Interviewer: What is the target?

Designer: A bacterial mRNA interferase toxin of the RelE/StbE family, from a type II toxin-antitoxin system. The site combines strand residues, including a hydrophobic patch beside a lysine, with helices and loops near both ends of the chain.

Interviewer: The target sequence is: MEFFPEAISDLKKVEKSVALRVLNKLKWISENFSEITPESLTGKLKGLFKLRVGNWRVIYSVDRKKKVIKIYMVAHRSKIYKF

The starting nanobody, numbered sequentially along its chain, is: EVQLVESGGGLVQPGGSLRLSCAASDYTHIIIATGWYRQAPGKGREFVAAIEFDDTTEYADSVKGRFTISRDNSKNTVYLQMNSLRAEDTAVYYCAALLIGRSSKVYWGQGTQVTVSS

The predicted pose of the binder on its target:
Amino acid sequence: MEFFPEAISDLKKVEKSVALRVLNKLKWISENFSEITPESLTGKLKGLFKLRVGNWRVIYSVDRKKKVIKIYMVAHRSKIYKF
Amino acid sequence: EVQLVESGGGLVQPGGSLRLSCAASDYTHIIIATGWYRQAPGKGREFVAAIEFDDTTEYADSVKGRFTISRDNSKNTVYLQMNSLRAEDTAVYYCAALLIGRSSKVYWGQGTQVTVSS
């Protein structure tokens, strides 16, 4: 798993129990690439996925050649809807 | 950086419709969510609707069933279709965007006035 600096900072701001749930789900995804449905998005959005952990959202991509997931950000759904 | 330009505001009678547009001027950044917010005189800014990159939508309870948010990726534009407008919908409407990898920064437009009056 490769974390962008913003994603690391985001995880430090969430409750420990939420952070552990997020990391456990991301670990499962990294170990089970064949379980991920191909994304239909095109252009710059191609390869982007959203993981839902309760009220939290994780934006990530899958590099199938390198067999690595890249984590861009973690945000509470209310932050997206209640700026 | 990204600049957002709202348009489509105006004066409309109760029960009428308007369509707001939010055009992003910078194609070098990936927008993962766009939202609409409104602020009536003497009130705080309130959430109206949002759309994410995967077309997931969310609406404030006060607008559900009347407003529809949509996205046109070919034009890098997000729309808010406002139907069955009421006097309570009178406000300045702002769009805002959240960019990939920039969860700590929200980019705002300058706003467009919507007035619902007889």

Designer: Every structure and binding effect here is computed, not measured. Mutations are always in the nanobody, and each mutant is compared with the parent, the best design so far.

Interviewer: Is F53L predicted to improve on the parent?

Designer: No, it is a large step backward. In CDR2, F53 rests against the target's L41, L45, L48, F49, K50 and I59. With leucine, no reliable binding pose emerges, suggesting that this patch needs the ring's broad surface.

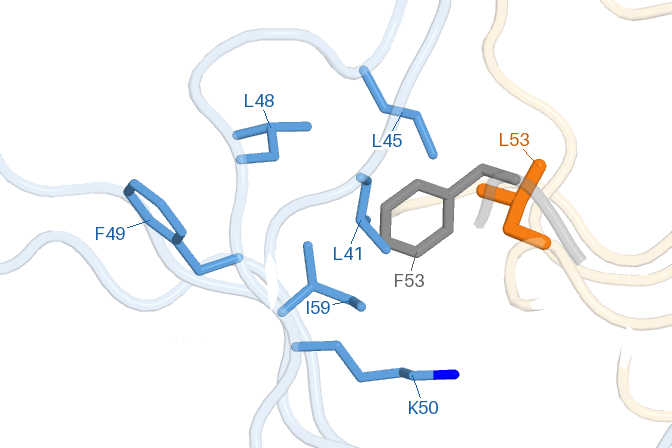
F53L near the target's L48, F49 and I59, with the old side chain gray, the new one orange and target residues blue. These views use one predicted model apiece and draw its polar contacts as dashes; the discussion ignores those that don't recur across predictions.

Interviewer: If I introduce I32A+G101Y+S103T+V106T, does predicted binding go down?

Designer: Yes, it drops, and the pose is uncertain. I32 in CDR1 and V106 in CDR3 lie against the target's M73 and F83, so hydrophobic contact may be lost. Also in CDR3, bulk is added at G101 and at S103, which hydrogen-bonds to the target's E6, D10 and K79. No single cause stands out.

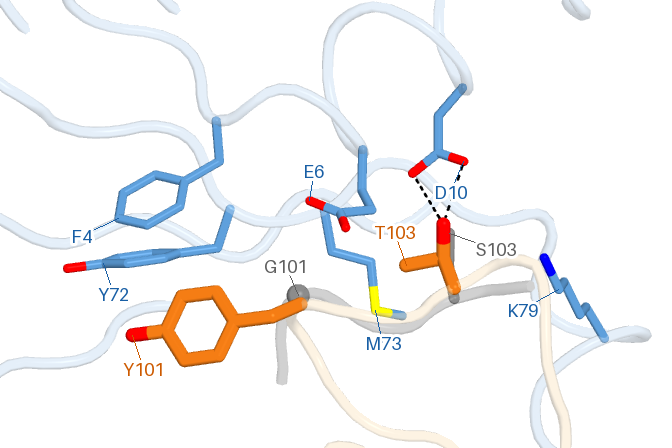
S103T and G101Y near the target's E6, D10, Y72 and M73.

Interviewer: Is S104R expected to bind worse?

Designer: No, far better, and it becomes the parent. This CDR3 position keeps its backbone hydrogen bond to the target's E6, while arginine adds a salt bridge to D10, a hydrogen bond to Y72's backbone and packing against E6 and M73. Its length and charge probably suit this acidic helix. CDR1 also trades contacts: I30 now meets the target's L48 and Y72, and I32 meets I59.

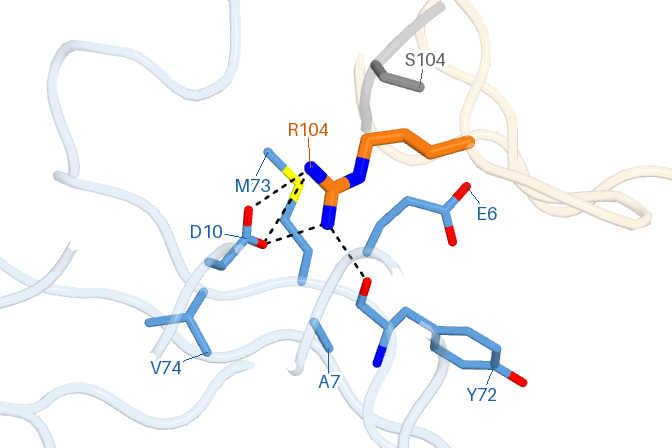
S104R near the target's E6, D10, Y72 and M73, with the old binder laid onto the new pose.

Interviewer: Does S103G come out ahead in the predictions?

Designer: No, roughly equal. In this parent, CDR3's S103 only grazes the target's E6, as does glycine, so its hydroxyl seems dispensable.

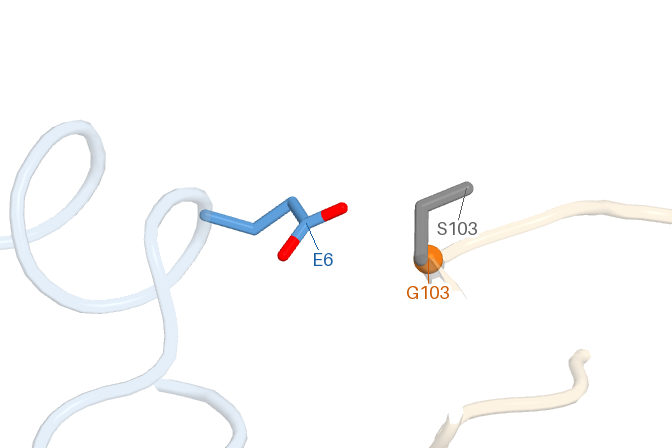
S103G beside the target's E6.

Interviewer: With D55S+A96P+A97L+R104G, does computed binding fall?

Designer: Yes, steeply, with no dependable pose. Glycine removes the arginine that pairs with the target's D10, a plausible cause. But proline could also distort the base of CDR3, where A96 touches the target's F83. A97 and CDR2's D55 have little or no contact to lose.

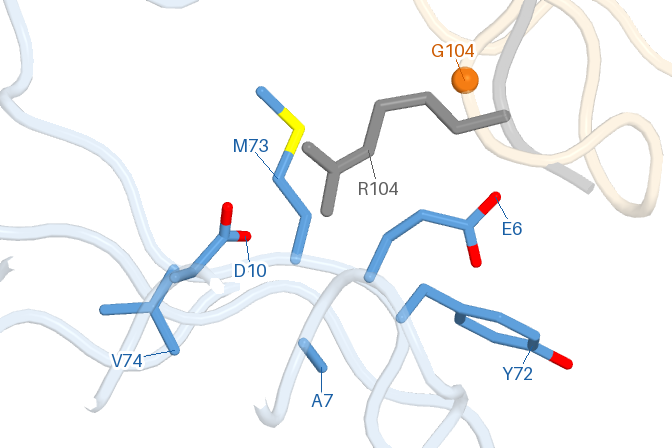
R104G near the target's E6, D10 and M73, with the mutant laid onto the parent's pose.

Interviewer: Is H29P+E52D+D54E+E58Y modelled as a weaker binder?

Designer: Yes, weaker. In CDR2, both swapped acids keep their salt bridges to the target's K50, and Y58 adds contacts with K50 and I80. Position 29 in CDR1 makes no lasting contact either way. The binder's F47 and A50 lose the target's Y81, but other residues pick it up, so the contacts leave the drop unexplained.

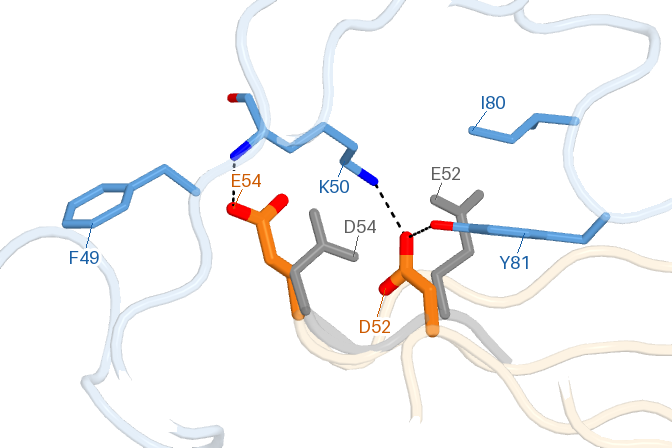
E52D and D54E near the target's K50, I80 and Y81.

Interviewer: Is E52Y+F53L+E58L+A97V a predicted improvement?

Designer: No, a major setback, with no trustworthy pose. It includes F53L, already damaging alone in the starting design, and removes E52's salt bridge to the target's K50. The effects of E58L and A97V cannot be separated out.

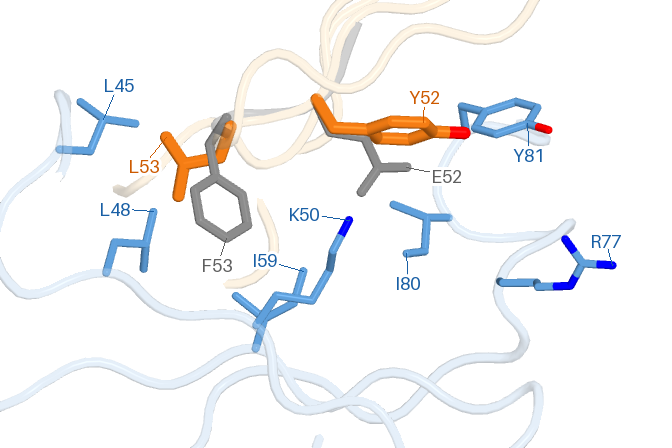
F53L and E52Y near the target's L48, K50 and I80, with the mutant laid onto the parent's pose.

Interviewer: If I introduce only E52D, does predicted binding decline?

Designer: Yes, it declines. Aspartate keeps the salt bridge to the target's K50, but exchanges packing against I80 for packing and a hydrogen bond with Y81. Glutamate's extra carbon may give a better fit; charge alone seems insufficient.

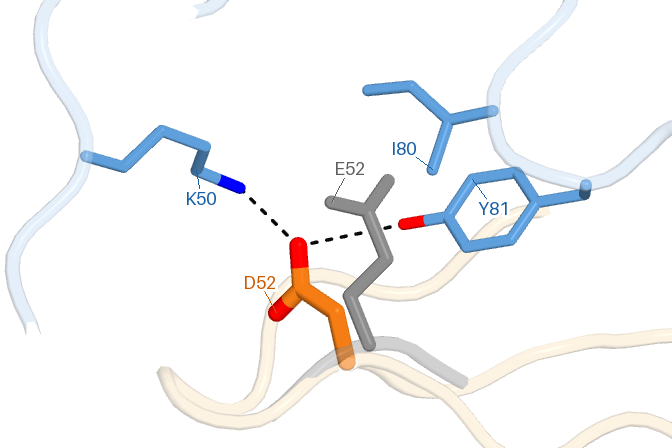
E52D near the target's K50, I80 and Y81.

Interviewer: Is F53G+E58R+L98F+S103F expected to bind less well?

Designer: Yes, much less well, and the pose moves. Glycine leaves the target's hydrophobic patch, and R58 brings a positive charge near the target's R57; either could hurt. In CDR3, F98 contacts the target's Y81 and F83 where leucine contacts M73 and F83, while F103 only brushes E6.

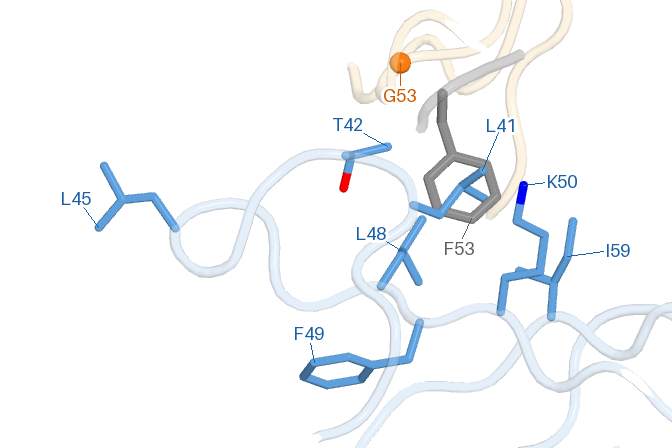
F53G near the target's L41, T42, L48 and I59.

Interviewer: Do the predictions put A97K above the parent?

Designer: No, about level. Both side chains at this CDR3 position hardly reach the target's F83, which may explain the tolerance. R104 loses its hydrogen bond to the target's Y72 backbone without evident cost.

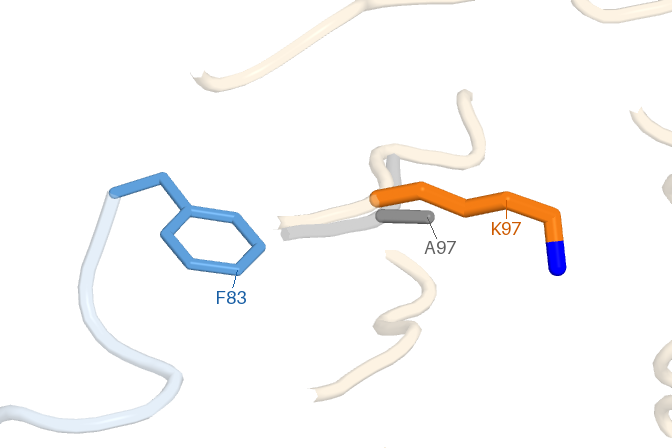
A97K beside the target's F83.

Interviewer: Does A50N+D54Y+E58K+L98E lower computed binding?

Designer: Yes, sharply, and no convincing pose remains. D54Y removes a salt bridge to the target's K50. CDR2's A50 and E58 both lie against the target's Y81, and L98E puts a charge where leucine covers M73 and F83. Any of these could contribute.

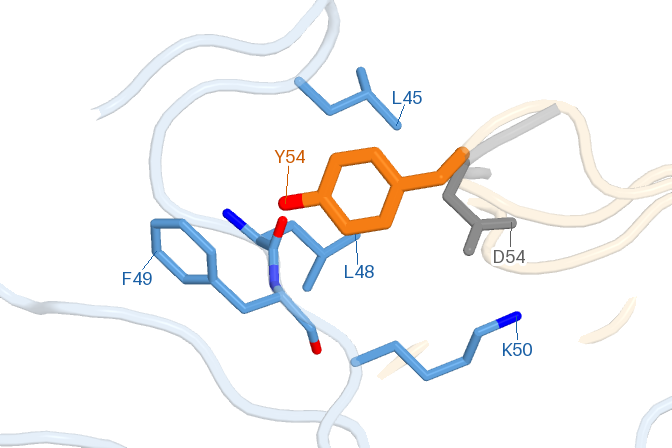
D54Y near the target's F49 and K50, with the mutant laid onto the parent's pose.

Interviewer: Is I100V predicted to bind worse?

Designer: No, about equally, so the parent stays. The smaller CDR3 side chain keeps the target's Y72 and gives up F4, a contact that appears to matter little.

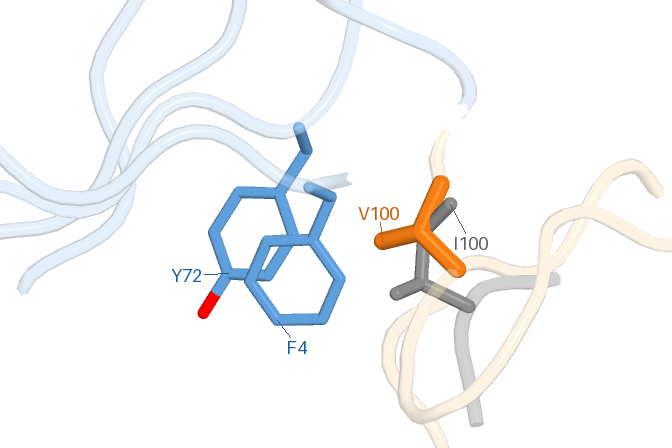
I100V near the target's F4 and Y72.

Interviewer: Does E52Q+F53H+S103G+V106R improve on the parent in the modelling?

Designer: No, it falls far behind, without a credible pose. Glutamine cannot form a salt bridge to the target's K50, histidine is polar for the hydrophobic patch, and arginine replaces a small hydrophobic contact with F83. Those three are likelier causes than S103G, which is neutral alone.

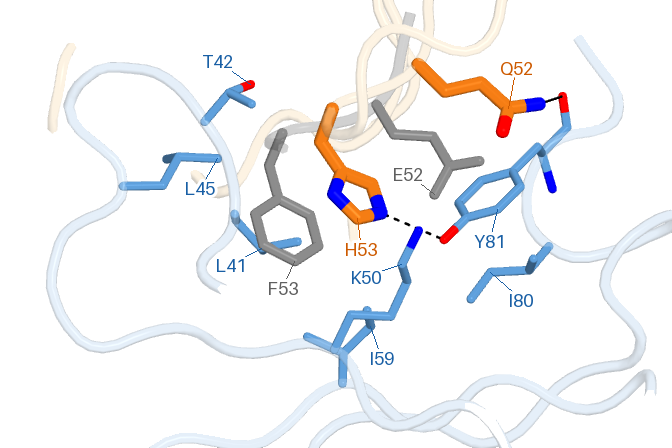
F53H and E52Q near the target's L45, K50, I59 and I80.

Interviewer: If I introduce I30L+A33S+T56D+E58Y, does predicted binding go down?

Designer: No, it holds steady, and the parent stays. In CDR1, S33 gains a hydrogen bond to the target's I80 backbone. In CDR2, D56 turns a hydrogen bond with the target's K50 into a salt bridge, and Y58 keeps the contact with Y81. But L30 loses the target's L48 and Y72, so gains and losses may cancel.

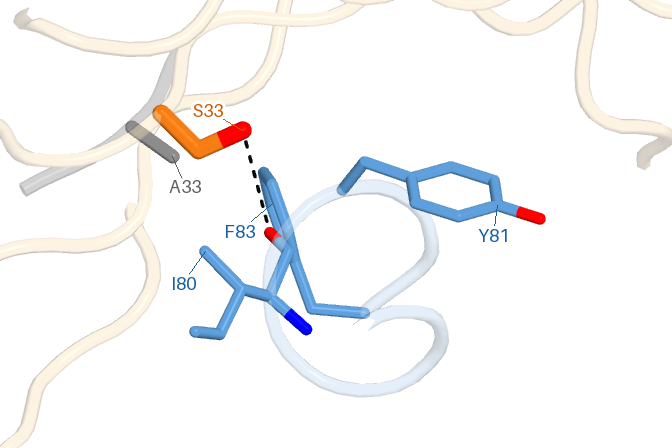
A33S near the target's I80, Y81 and F83.

Interviewer: Is E52T+F53Y+A97I+R104K expected to be a poorer binder?

Designer: Yes, far poorer, with no reliable pose. Threonine removes a charge facing the target's K50, tyrosine adds a hydroxyl at the hydrophobic patch, and lysine has fewer hydrogen-bonding options than arginine near the target's D10. With A97I present too, none can be blamed individually.

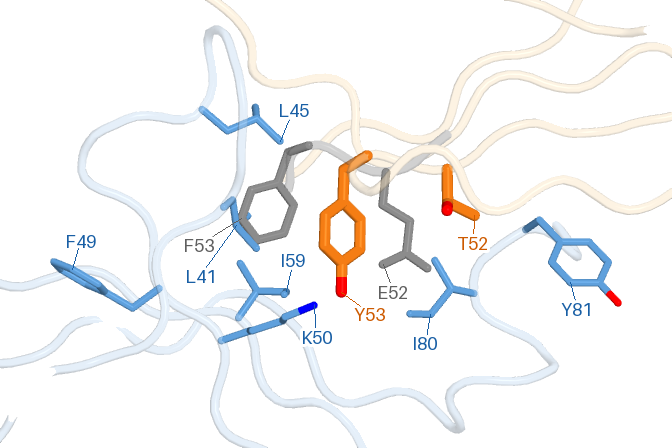
F53Y and E52T near the target's F49, K50, I59 and I80.

Interviewer: Is I32Y+D54Y+I100H+S103M predicted to beat the parent?

Designer: No, it is much worse, and the pose is unresolved. D54's salt bridge to the target's K50 goes again. Larger, more polar rings replace the isoleucines touching the target's I59 and Y72 and may fit badly, while S103 has little contact to lose.

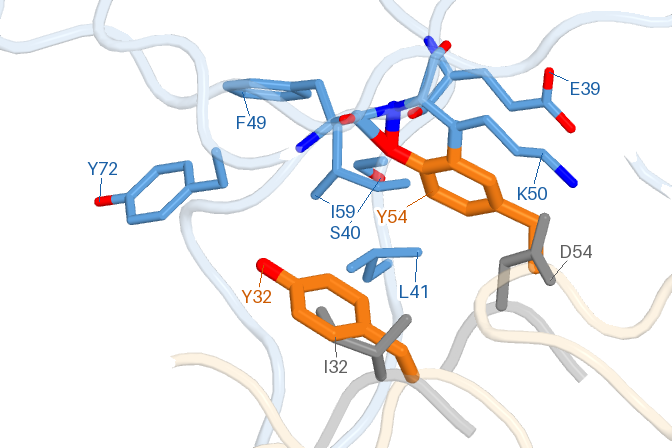
D54Y and I32Y near the target's K50, I59 and Y72.

Interviewer: With A33S+T56D+E58Y+I100V, does computed binding drop?

Designer: No, it goes up, and this becomes the parent. S33 hydrogen-bonds to the target's I80 backbone, D56 pairs with K50, Y58 lies against Y81 and V100 against Y72. In the framework, Y37's hydrogen bond moves to the target's F83 backbone and F47 gains K82, though Y37 and W108 stop packing against F83. Compared with the similar mutant that held steady, this one keeps I30 and adds I100V. Since I100V is neutral alone, the other three probably help when I30 is retained, but their shares are unknown.

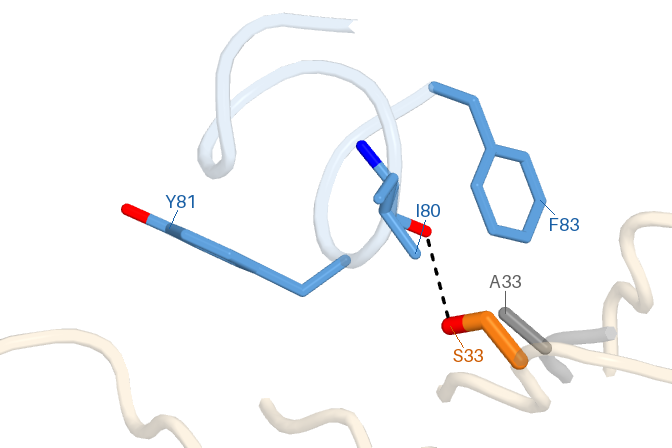
A33S near the target's I80, Y81 and F83.

Interviewer: Is K105R predicted to bind worse?

Designer: No, about the same, so it is not kept. Neither side chain at this CDR3 position makes lasting contact with the target, and the charge is unchanged.

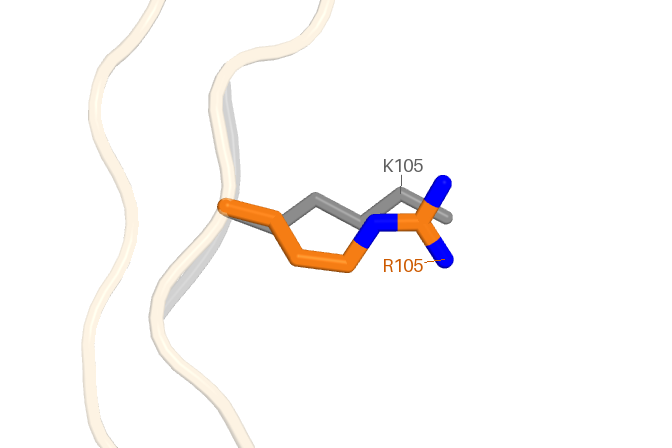
K105R, with no target residue close enough to be drawn.

Interviewer: Which design is best overall?

Designer: The one carrying A33S+T56D+E58Y+I100V+S104R. It is predicted to bind far better than the start, with a confidently modelled interface. Its sequence is: EVQLVESGGGLVQPGGSLRLSCAASDYTHIIISTGWYRQAPGKGREFVAAIEFDDDTYYADSVKGRFTISRDNSKNTVYLQMNSLRAEDTAVYYCAALLVGRSRKVYWGQGTQVTVSS

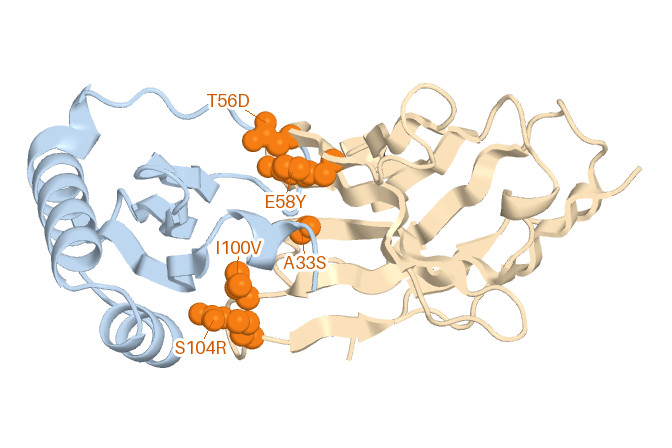
The whole final complex, with the target pale blue, the binder pale orange and side chains that differ from the start as orange spheres.

Interviewer: What does this target want from a binder?

Designer: The predictions favor two anchors: phenylalanine at 53 on the target's L48, F49 and I59, and arginine at 104 reaching the target's D10. They favor acids around the target's K50, with glutamate at 52 and aspartate at 54 and 56, though the evidence for the last two comes only from combined mutations.

Around these, the preferred design has aliphatic side chains at 30, 32, 98, 100 and 106, covering the target's L48, I59, Y72, M73 and F83. Serine at 33 bonds to the target's I80 backbone, and tyrosine at 58 joins the binder's F47 and A50 against Y81. Positions 97, 103 and 105 tolerate the single changes tried, without gain.

The predictions argue against replacing F53 or R104, shortening E52, or stripping negative charge from around the target's K50. They also caution against choosing a mutation simply because it adds contacts.